The target was aminoglycoside phosphotransferase from Micromonospora.

Target sequence: MAFLDWDLAGPGRRIEDVAFAGWHWSALGGEADPAELARRCRLLCDAYEVAAPGVSLPRGDLVAVMLDQLDGTWRGIEAGADRDEPGMRRLRAAGAVDTVRGWHGWLRRHRATVEAALAAT

Starting nanobody sequence, numbered sequentially along the chain: QVQLVESGGGSVQAGGSLRLSCAASGSTLSTYDMAWFRQAPGKGREGVAVITPGFLTFDAVKGRFTISQDNAKNTLYLQMNSLKPEDTAMYYCAAGRPSRDWPKRWSSGSGLYWGQGTQVTVSS

A model of the two together, with the target as the first chain:
Amino acid sequence: MAFLDWDLAGPGRRIEDVAFAGWHWSALGGEADPAELARRCRLLCDAYEVAAPGVSLPRGDLVAVMLDQLDGTWRGIEAGADRDEPGMRRLRAAGAVDTVRGWHGWLRRHRATVEAALAAT
Amino acid sequence: QVQLVESGGGSVQAGGSLRLSCAASGSTLSTYDMAWFRQAPGKGREGVAVITPGFLTFDAVKGRFTISQDNAKNTLYLQMNSLKPEDTAMYYCAAGRPSRDWPKRWSSGSGLYWGQGTQVTVSS
């Protein structure tokens, strides 16, 4: 599957790869549909388990992992800008920290909805 | 491998607008992070805007530039408004496989597939 070929793999971090793909491939914030996020995440989990026989992803942890990734993203931009990294300064000046924090806040507010939809069917 | 070809560059006066296009072939854009970078004379290449497969966007030019993508045409766009002489640069389309270190790839340009660039010149 083409999007599973992208460079998401790190040793032994399967749920983190799926979480990243799930939110990165989805709309977040604004009028984005939490049920659509859950549907895409379910498809990714199913595809991963088909491709990796014997793996059962801890799907109940998925949103928590996504929130950690979003938090780490804006903190990483801020830390890089504080270290005077030119590209990170430009991202902060363009509002990227606030943008990612907005995605984080949206997902946090809709967490229960997404987790319930992941558990359905 | 994805191949990327930019077009739509040219000369405009300050305050003008341009729309850049990036036609992709050899792969579909819908699975990549897509970006525009620019390089002014004597400067390093810097990120301008990014769009994810989920259409999440960043732009470094505070609302003057809008990145968008038409998956049916396999084409990336950059709408550039209120152009200033400081926007003069070679503009590059870039594609990257999504990575958890995407802010670093955005800032450095490492590990991306690149087009040949299109020149934008903004006169005062």
């Amino acid at each position: 599957m083409a999007f599973l070929d992208w460079d998401l793999a790190g040793p032994g971090r399967r749920i983190e790869d799926v979480a990243f793909a799930g939110w990165h491939w989805s709309a977040l914030g604004g009028e984005a549909d939490p049920a659509e996020l859950a549907r895409r995440c379910r498809l990714l989990c199913d595809a991963y388990e088909v491709a990796a026989p014997g793996v059962s992803l801890p799907r109940g942890d998925l949103v928590a992992v996504m929130l950690d990734q979003l938090d780490g993203t804006w903190r990483g931009i801020e830390a890089g800008a504080d270290r005077d990294e030119p590209g990170m300064r430009r991202l902060r000046a363009a509002g990227a920290v606030d943008t990612v924090r907005g995605w984080h806040g949206w997902l946090r507010r809709h967490r229960a909805t997404v987790e319930a939809a992941l558990a359905a069917t | 491998q994805v191949q990327l070809v930019e077009s739509g560059g040219g000369s405009v006066q300050a305050g003008g607008s341009l729309r850049l296009s990036c036609a992709a072939s050899g792969s579909t854009l819908s699975t990549y992070d897509m970006a525009w970078f620019r390089q002014a004379p004597g400067k390093g290449r810097e990120g301008v805007a990014v769009i994810t497969p989920g259409f999440l966007t960043f732009d470094a030019v505070k609302g003057r530039f809008t990145i968008s993508q038409d998956n049916a045409k396999n084409t990336l766009y950059l709408q550039m408004n209120s152009l200033k002489p400081e926007d003069t640069a070679m503009y590059y389309c870039a594609a990257g496989r999504p990575s958890r270190d995407w802010p670093k790839r955005w800032s450095s340009g490492s590990g991306l597939y690149w087009g040949q660039g299109t020149q934008v010149t903004v006169s005062s």

All structures and binding effects described here were computed rather than measured.

The first variant, S99->N with L112->Y in CDR3, had higher predicted affinity for the target than the starting nanobody. Binder residue 99 only grazed target F20 before and after, and residue 112 made no consistent contact in either form. Elsewhere, the backbone of binder G47 gained a hydrogen bond to target R90, and binder R100 and W102 came against target Q69 and L91, respectively, while CDR2 lost contacts with target W23, H24 and A27. The benefit was probably indirect and could not be assigned to either substitution. This variant became the template, the best design so far, on which further substitutions were made.

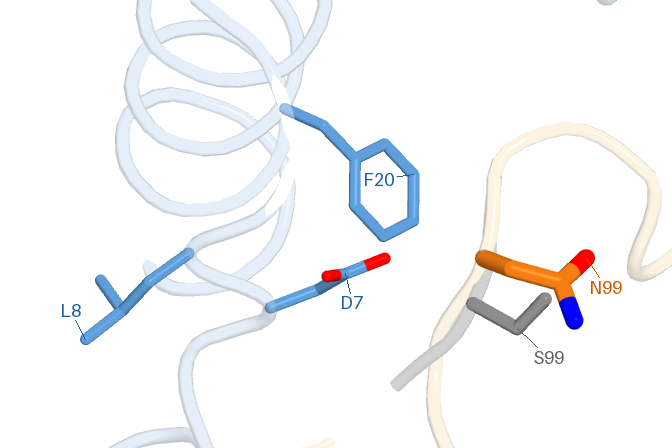
Binder S99->N is shown with target D7, L8 and F20, with the old side chain in gray, the new one in orange and target residues in blue. Dashes in these pictures mark polar contacts in a single prediction; the description keeps to bonds found in a majority of the models.

The result of D33->N in CDR1 was much poorer predicted binding. The aspartate had formed a hydrogen bond with target H24, whereas the asparagine variant could not be placed reliably on the target. Asparagine is about the same size but replaces the carboxylate with a neutral amide, which suggested that the histidine favored a charged, stronger acceptor.

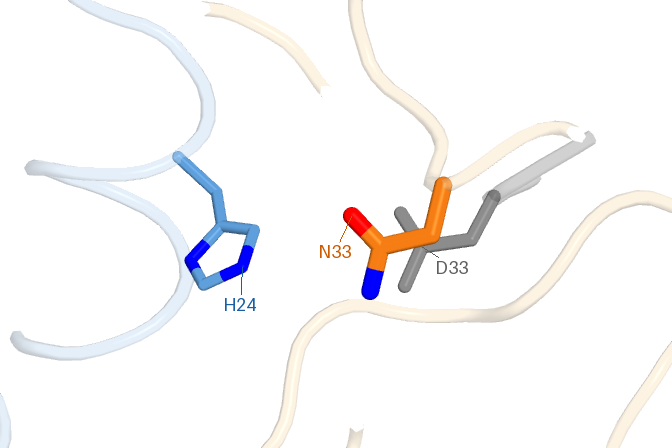
Binder D33->N is shown with target H24.

Following W106->F in CDR3, predicted binding was essentially unaltered. The tryptophan had rested against target G87 and L91 and hydrogen-bonded to the G87 backbone. Phenylalanine, which lacks the indole NH, kept only the L91 contact. Binder S107 gained a hydrogen bond to the backbone of target M88, while binder R97 lost a salt bridge to target D5. A smaller aromatic ring appeared sufficient, but the template was left unchanged.

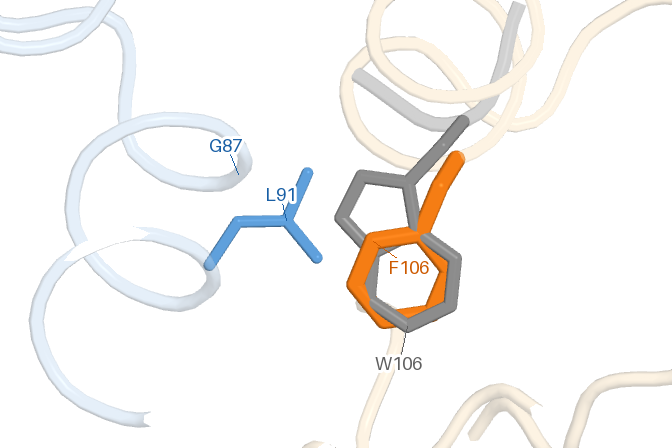
Binder W106->F is shown with target G87 and L91.

The variant combining D33->T and P103->Q had far lower predicted affinity than the template. Binder D33 had bonded to target H24 and binder P103 had lain against target I77 and M88, but no credible complex emerged after their replacement. Loss of the carboxylate was again a plausible cause, although a flexible, polar glutamine may also have been a poor match for the proline's nonpolar neighbors.

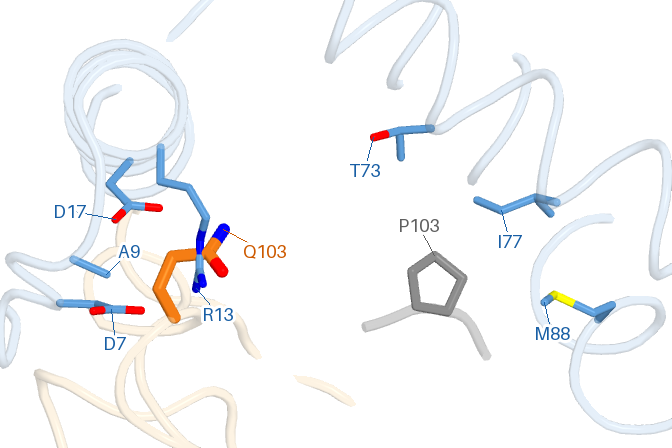
Binder P103->Q is overlaid on the template's pose, with target D7, A9, R13, D17, T73, I77 and M88.

The net effect of P98->T in CDR3 was much poorer computed binding. Proline had contacted target L4, F20 and H24. Threonine instead made a hydrogen bond to H24, but the nanobody shifted and the salt bridge between binder R97 and target D5 disappeared. The new bond apparently could not replace the nonpolar surface and backbone restraint of the proline ring.

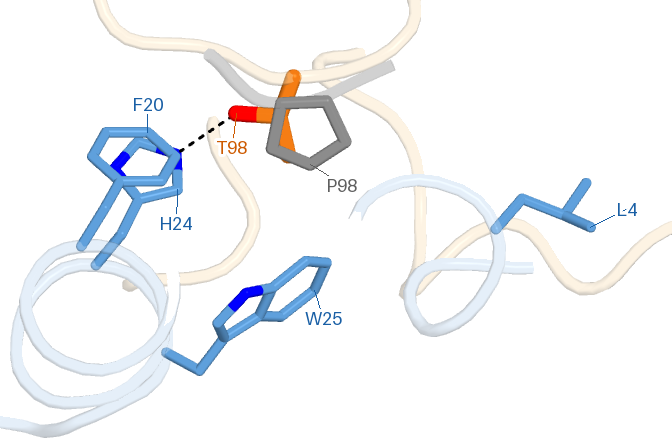
Binder P98->T is shown with target L4, F20, H24 and W25.

Following L56->M and P98->F, modelled binding was greatly reduced. In CDR2, methionine reached target W23 and W103, where leucine had made no lasting contact in the template. Phenylalanine kept the proline's contacts with target F20 and H24, though not L4. However, binder D33 lost its hydrogen bond to target H24, and binder P53 parted from target W25. The larger ring may have disturbed the fit around the histidine, but its effect was not separated from that of methionine.

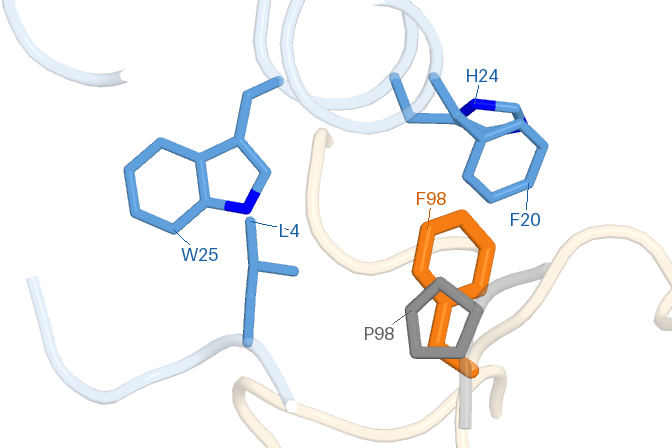
Binder P98->F is shown with target L4, F20, H24 and W25.

With S30->R and S107->R, predicted affinity was far lower than that of the template. Binder S30 had only brushed target W25, whereas binder S107 had hydrogen-bonded to target E85 and sat against G87 and M88. The variant had no well-defined binding mode. Arginine might have complemented the glutamate's charge, but was perhaps too bulky so close to the target helix, and the CDR1 substitution could also have contributed.

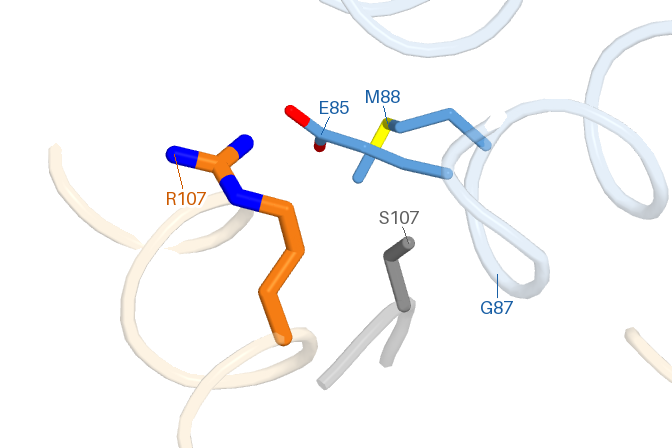
Binder S107->R is shown with target E85, G87 and M88.

The outcome of N99->M with R100->T was much poorer predicted binding. Binder N99 had been at the margin of target F20, while binder R100 had formed a salt bridge with target E16 and lain along F20 and Q69. No dependable complex was obtained. A short, branched threonine may have been unable to cover that surface, although the methionine could not be excluded as a cause.

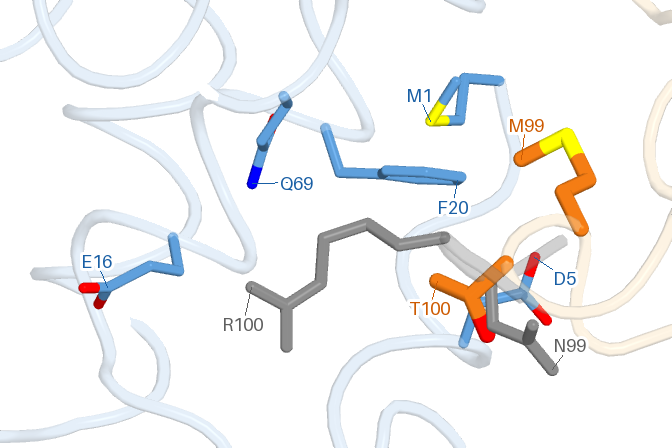
Binder R100->T and N99->M are shown with target M1, D5, E16, F20 and Q69.

Following S107->N, predicted binding to the target was enhanced. The serine's hydrogen bond to target E85 gave way to bonds from asparagine to the backbone of target G87 and M88. Packing against both residues was preserved, although binder K104 drew back from target M88. The compact amide probably had the right reach for main-chain groups, which are less mobile partners than a glutamate side chain. This variant became the template.

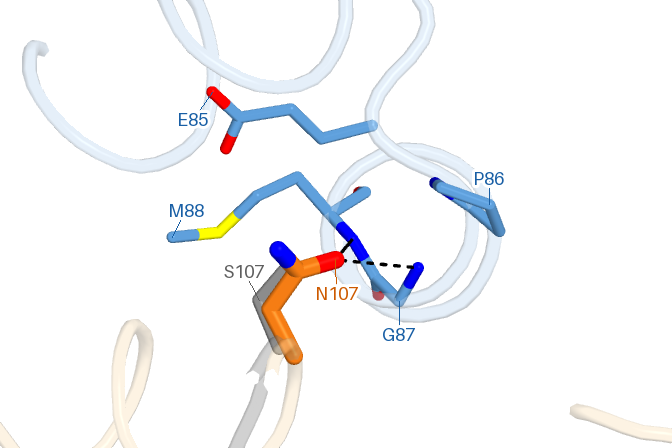
Binder S107->N is shown with target E85, P86, G87 and M88.

The variant carrying P53->R and G54->A in CDR2 was similar to the template in predicted affinity. Arginine lay against target H24 and W25 as proline had, and alanine added a contact with W25 that glycine had lacked. This part of the loop seemed to accommodate larger side chains without profiting from them, and neither substitution was retained.

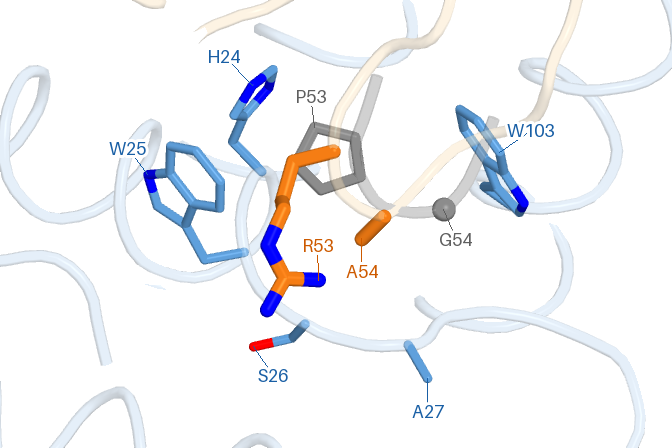
Binder P53->R and G54->A are shown with target H24, W25, S26, A27 and W103.

Together, P53->G and N107->F gave much poorer computed binding. The proline had touched target H24 and W25, and the asparagine had bonded to the backbone of target G87 and M88. The variant's position on the target was uncertain. Glycine offers no side chain for packing and loosens a loop, while the bulky phenyl ring cannot reproduce an amide's hydrogen bonds, so either change could have been responsible.

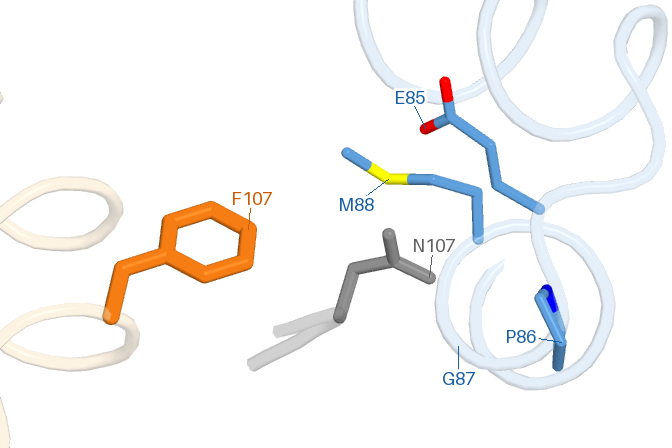
Binder N107->F is overlaid on the template's pose, with target E85, P86, G87 and M88.

Following K104->M and W106->L, predicted binding was sharply reduced. The lysine had made only glancing contact with target M88, while the tryptophan had engaged target G87 and L91. No reliable arrangement was found for the variant. Since phenylalanine had been tolerated at binder position 106, the result hinted that a flat ring mattered beyond hydrophobicity alone, though leucine was not tested by itself.

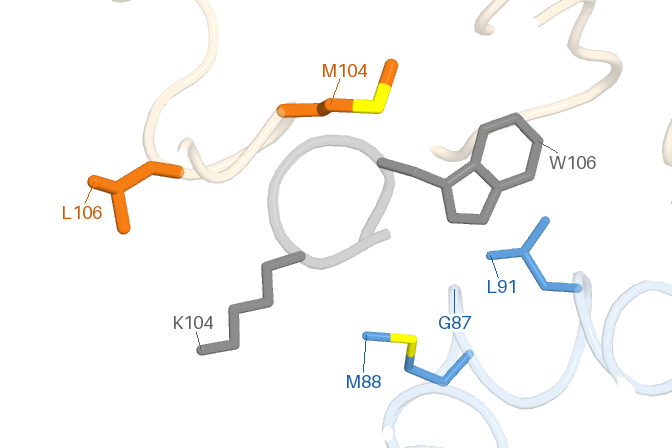
Binder W106->L and K104->M are overlaid on the template's pose, with target G87, M88 and L91.

The variant pairing P98->F with R100->Y had far lower modelled affinity than the template. There, binder P98 had contacted target F20 and W25, and binder R100 had contacted target E16, F20 and Q69. The variant could not be positioned with any certainty. Two large rings may have crowded the surface around target F20, and removing the proline may also have altered the shape of CDR3.

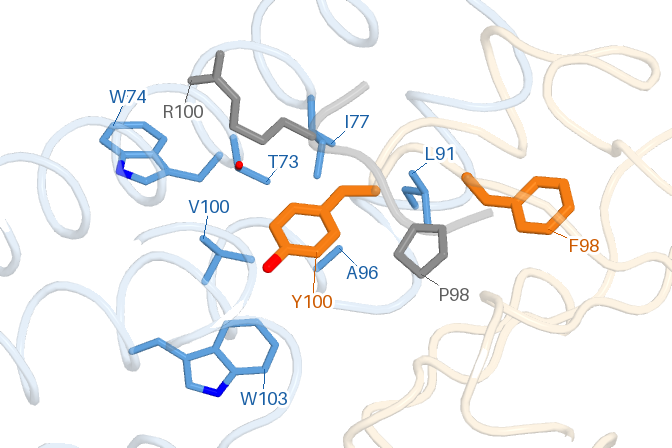
Binder R100->Y and P98->F are overlaid on the template's pose, with target T73, W74, I77, L91, A96, V100 and W103.

The consequence of N99->E with W106->D was much poorer predicted binding. The asparagine had scarcely met target F20, the tryptophan had covered target G87 and L91, and their replacement left no convincing complex. A small carboxylate is costly to strip of water and would be ill suited to that nonpolar patch, although the glutamate's share in the loss remained unknown.

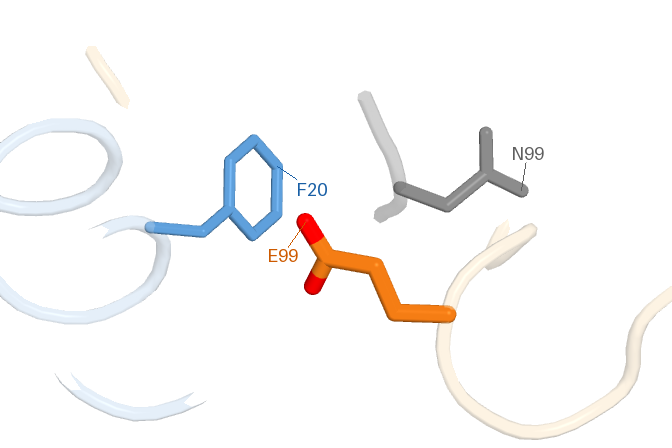
Binder N99->E is overlaid on the template's pose, with target F20.

Following R100->L and W106->F, computed binding was enhanced. Leucine gave up the salt bridge with target E16 but stayed against F20 and Q69. Phenylalanine gave up the hydrogen bond to target G87 but still contacted G87 and L91. Binder G54 also gained a main-chain hydrogen bond with the backbone of target H24. Packing thus seemed to matter more than polar bonding at both substituted positions. W106->F had been neutral on an earlier template, but R100->L was never tested alone, so the gain was credited to the pair. Both were carried into the new template.

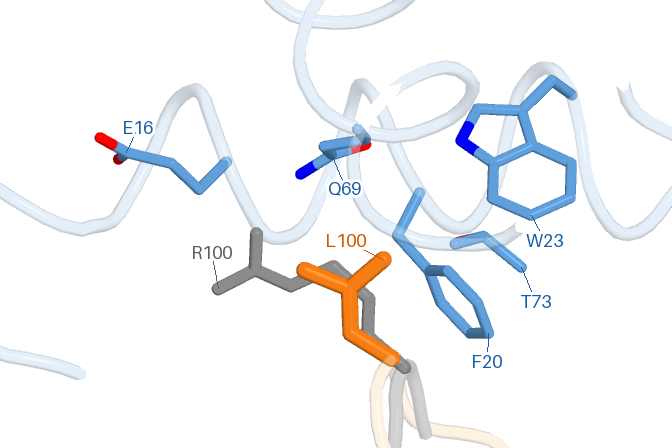
Binder R100->L is shown with target E16, F20, W23, Q69 and T73.

With T52->V and N99->S, predicted affinity was similar to that of the template. Valine rested against target H24 as the similarly shaped threonine had, and serine, like asparagine, only skimmed target F20. Binder F55 gained contact with target W103, while binder G54 lost its bond to target H24 and binder F58 lost contact with target T99. Neither the threonine hydroxyl nor the asparagine amide appeared essential, and the template was kept.

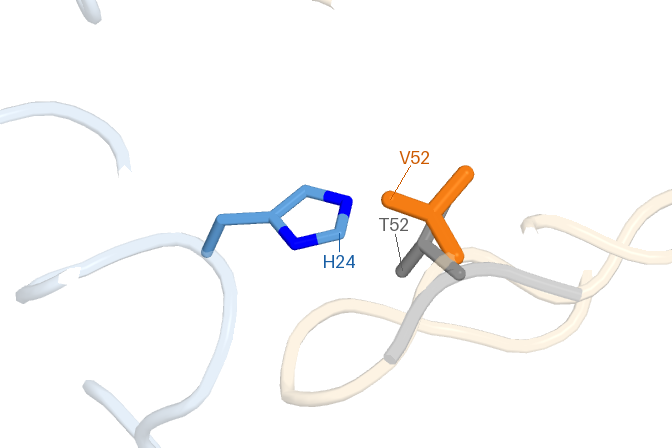
Binder T52->V is shown with target H24.

The result of L56->P with L100->Y was much poorer predicted binding. Proline retained the contacts with target T99 and W103, tyrosine retained those with target F20 and Q69, and binder F55 gained contacts with target W23 and W103. The contacts therefore did not explain the loss. Backbone strain from proline and a poor fit of the larger tyrosine were both possible.

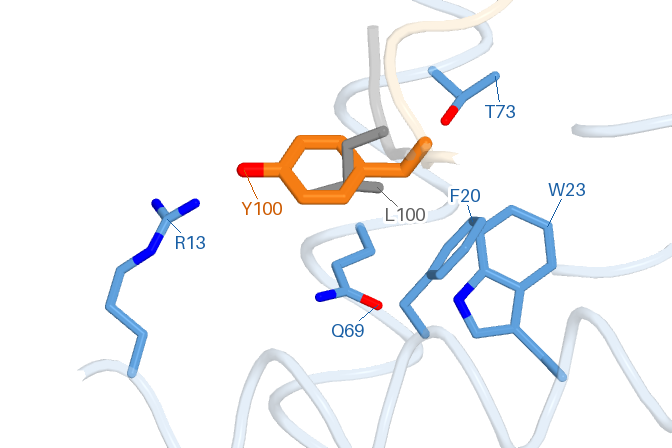
Binder L100->Y is shown with target R13, F20, W23, Q69 and T73.

The best design overall carried S99->N, R100->L, W106->F, S107->N and L112->Y. Its interface was modelled with confidence, and its predicted binding was far better than that of the starting nanobody.

Final sequence: QVQLVESGGGSVQAGGSLRLSCAASGSTLSTYDMAWFRQAPGKGREGVAVITPGFLTFDAVKGRFTISQDNAKNTLYLQMNSLKPEDTAMYYCAAGRPNLDWPKRFNSGSGYYWGQGTQVTVSS

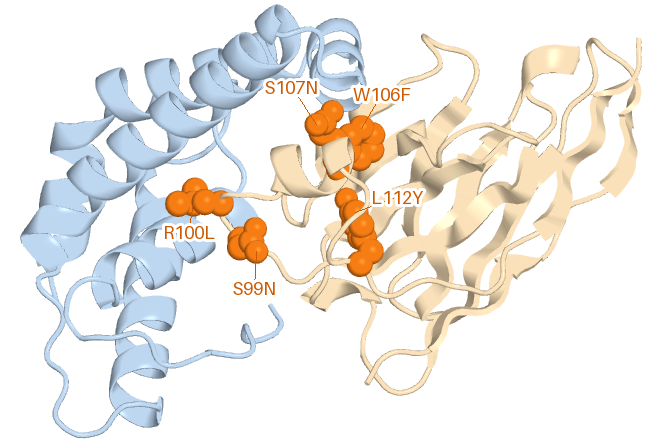
The whole final complex is shown with the target in pale blue, the binder in pale orange and the side chains that differ from the start as orange spheres.

The predictions favored a binder that engaged two main helical patches on this target. Around target F20, H24 and W25, they favored aspartate at binder position 33 to bond with the histidine, proline at 98, and leucine at 100 against target F20 and Q69, where a salt bridge to E16 was dispensable. Around target G87, M88 and L91, they favored an aromatic ring at binder position 106 and asparagine at 107 to bond with the target backbone. Further support in the final model came from binder P103 against target I77 and M88, binder W102 and F58 against target L91, binder L56 against target T99 and W103, and binder E46 and G47 at target R90. Binder positions 52, 53, 54 and 99 tolerated some variation.

The predictions disfavored removing the carboxylate at binder position 33 or the proline at 98, even in exchange for a new hydrogen bond. On the weaker evidence of paired substitutions, they also disfavored threonine or tyrosine at 100, nonaromatic residues at 106, bulky residues at 107, and changes likely to alter backbone freedom, such as P53->G, L56->P and P103->Q.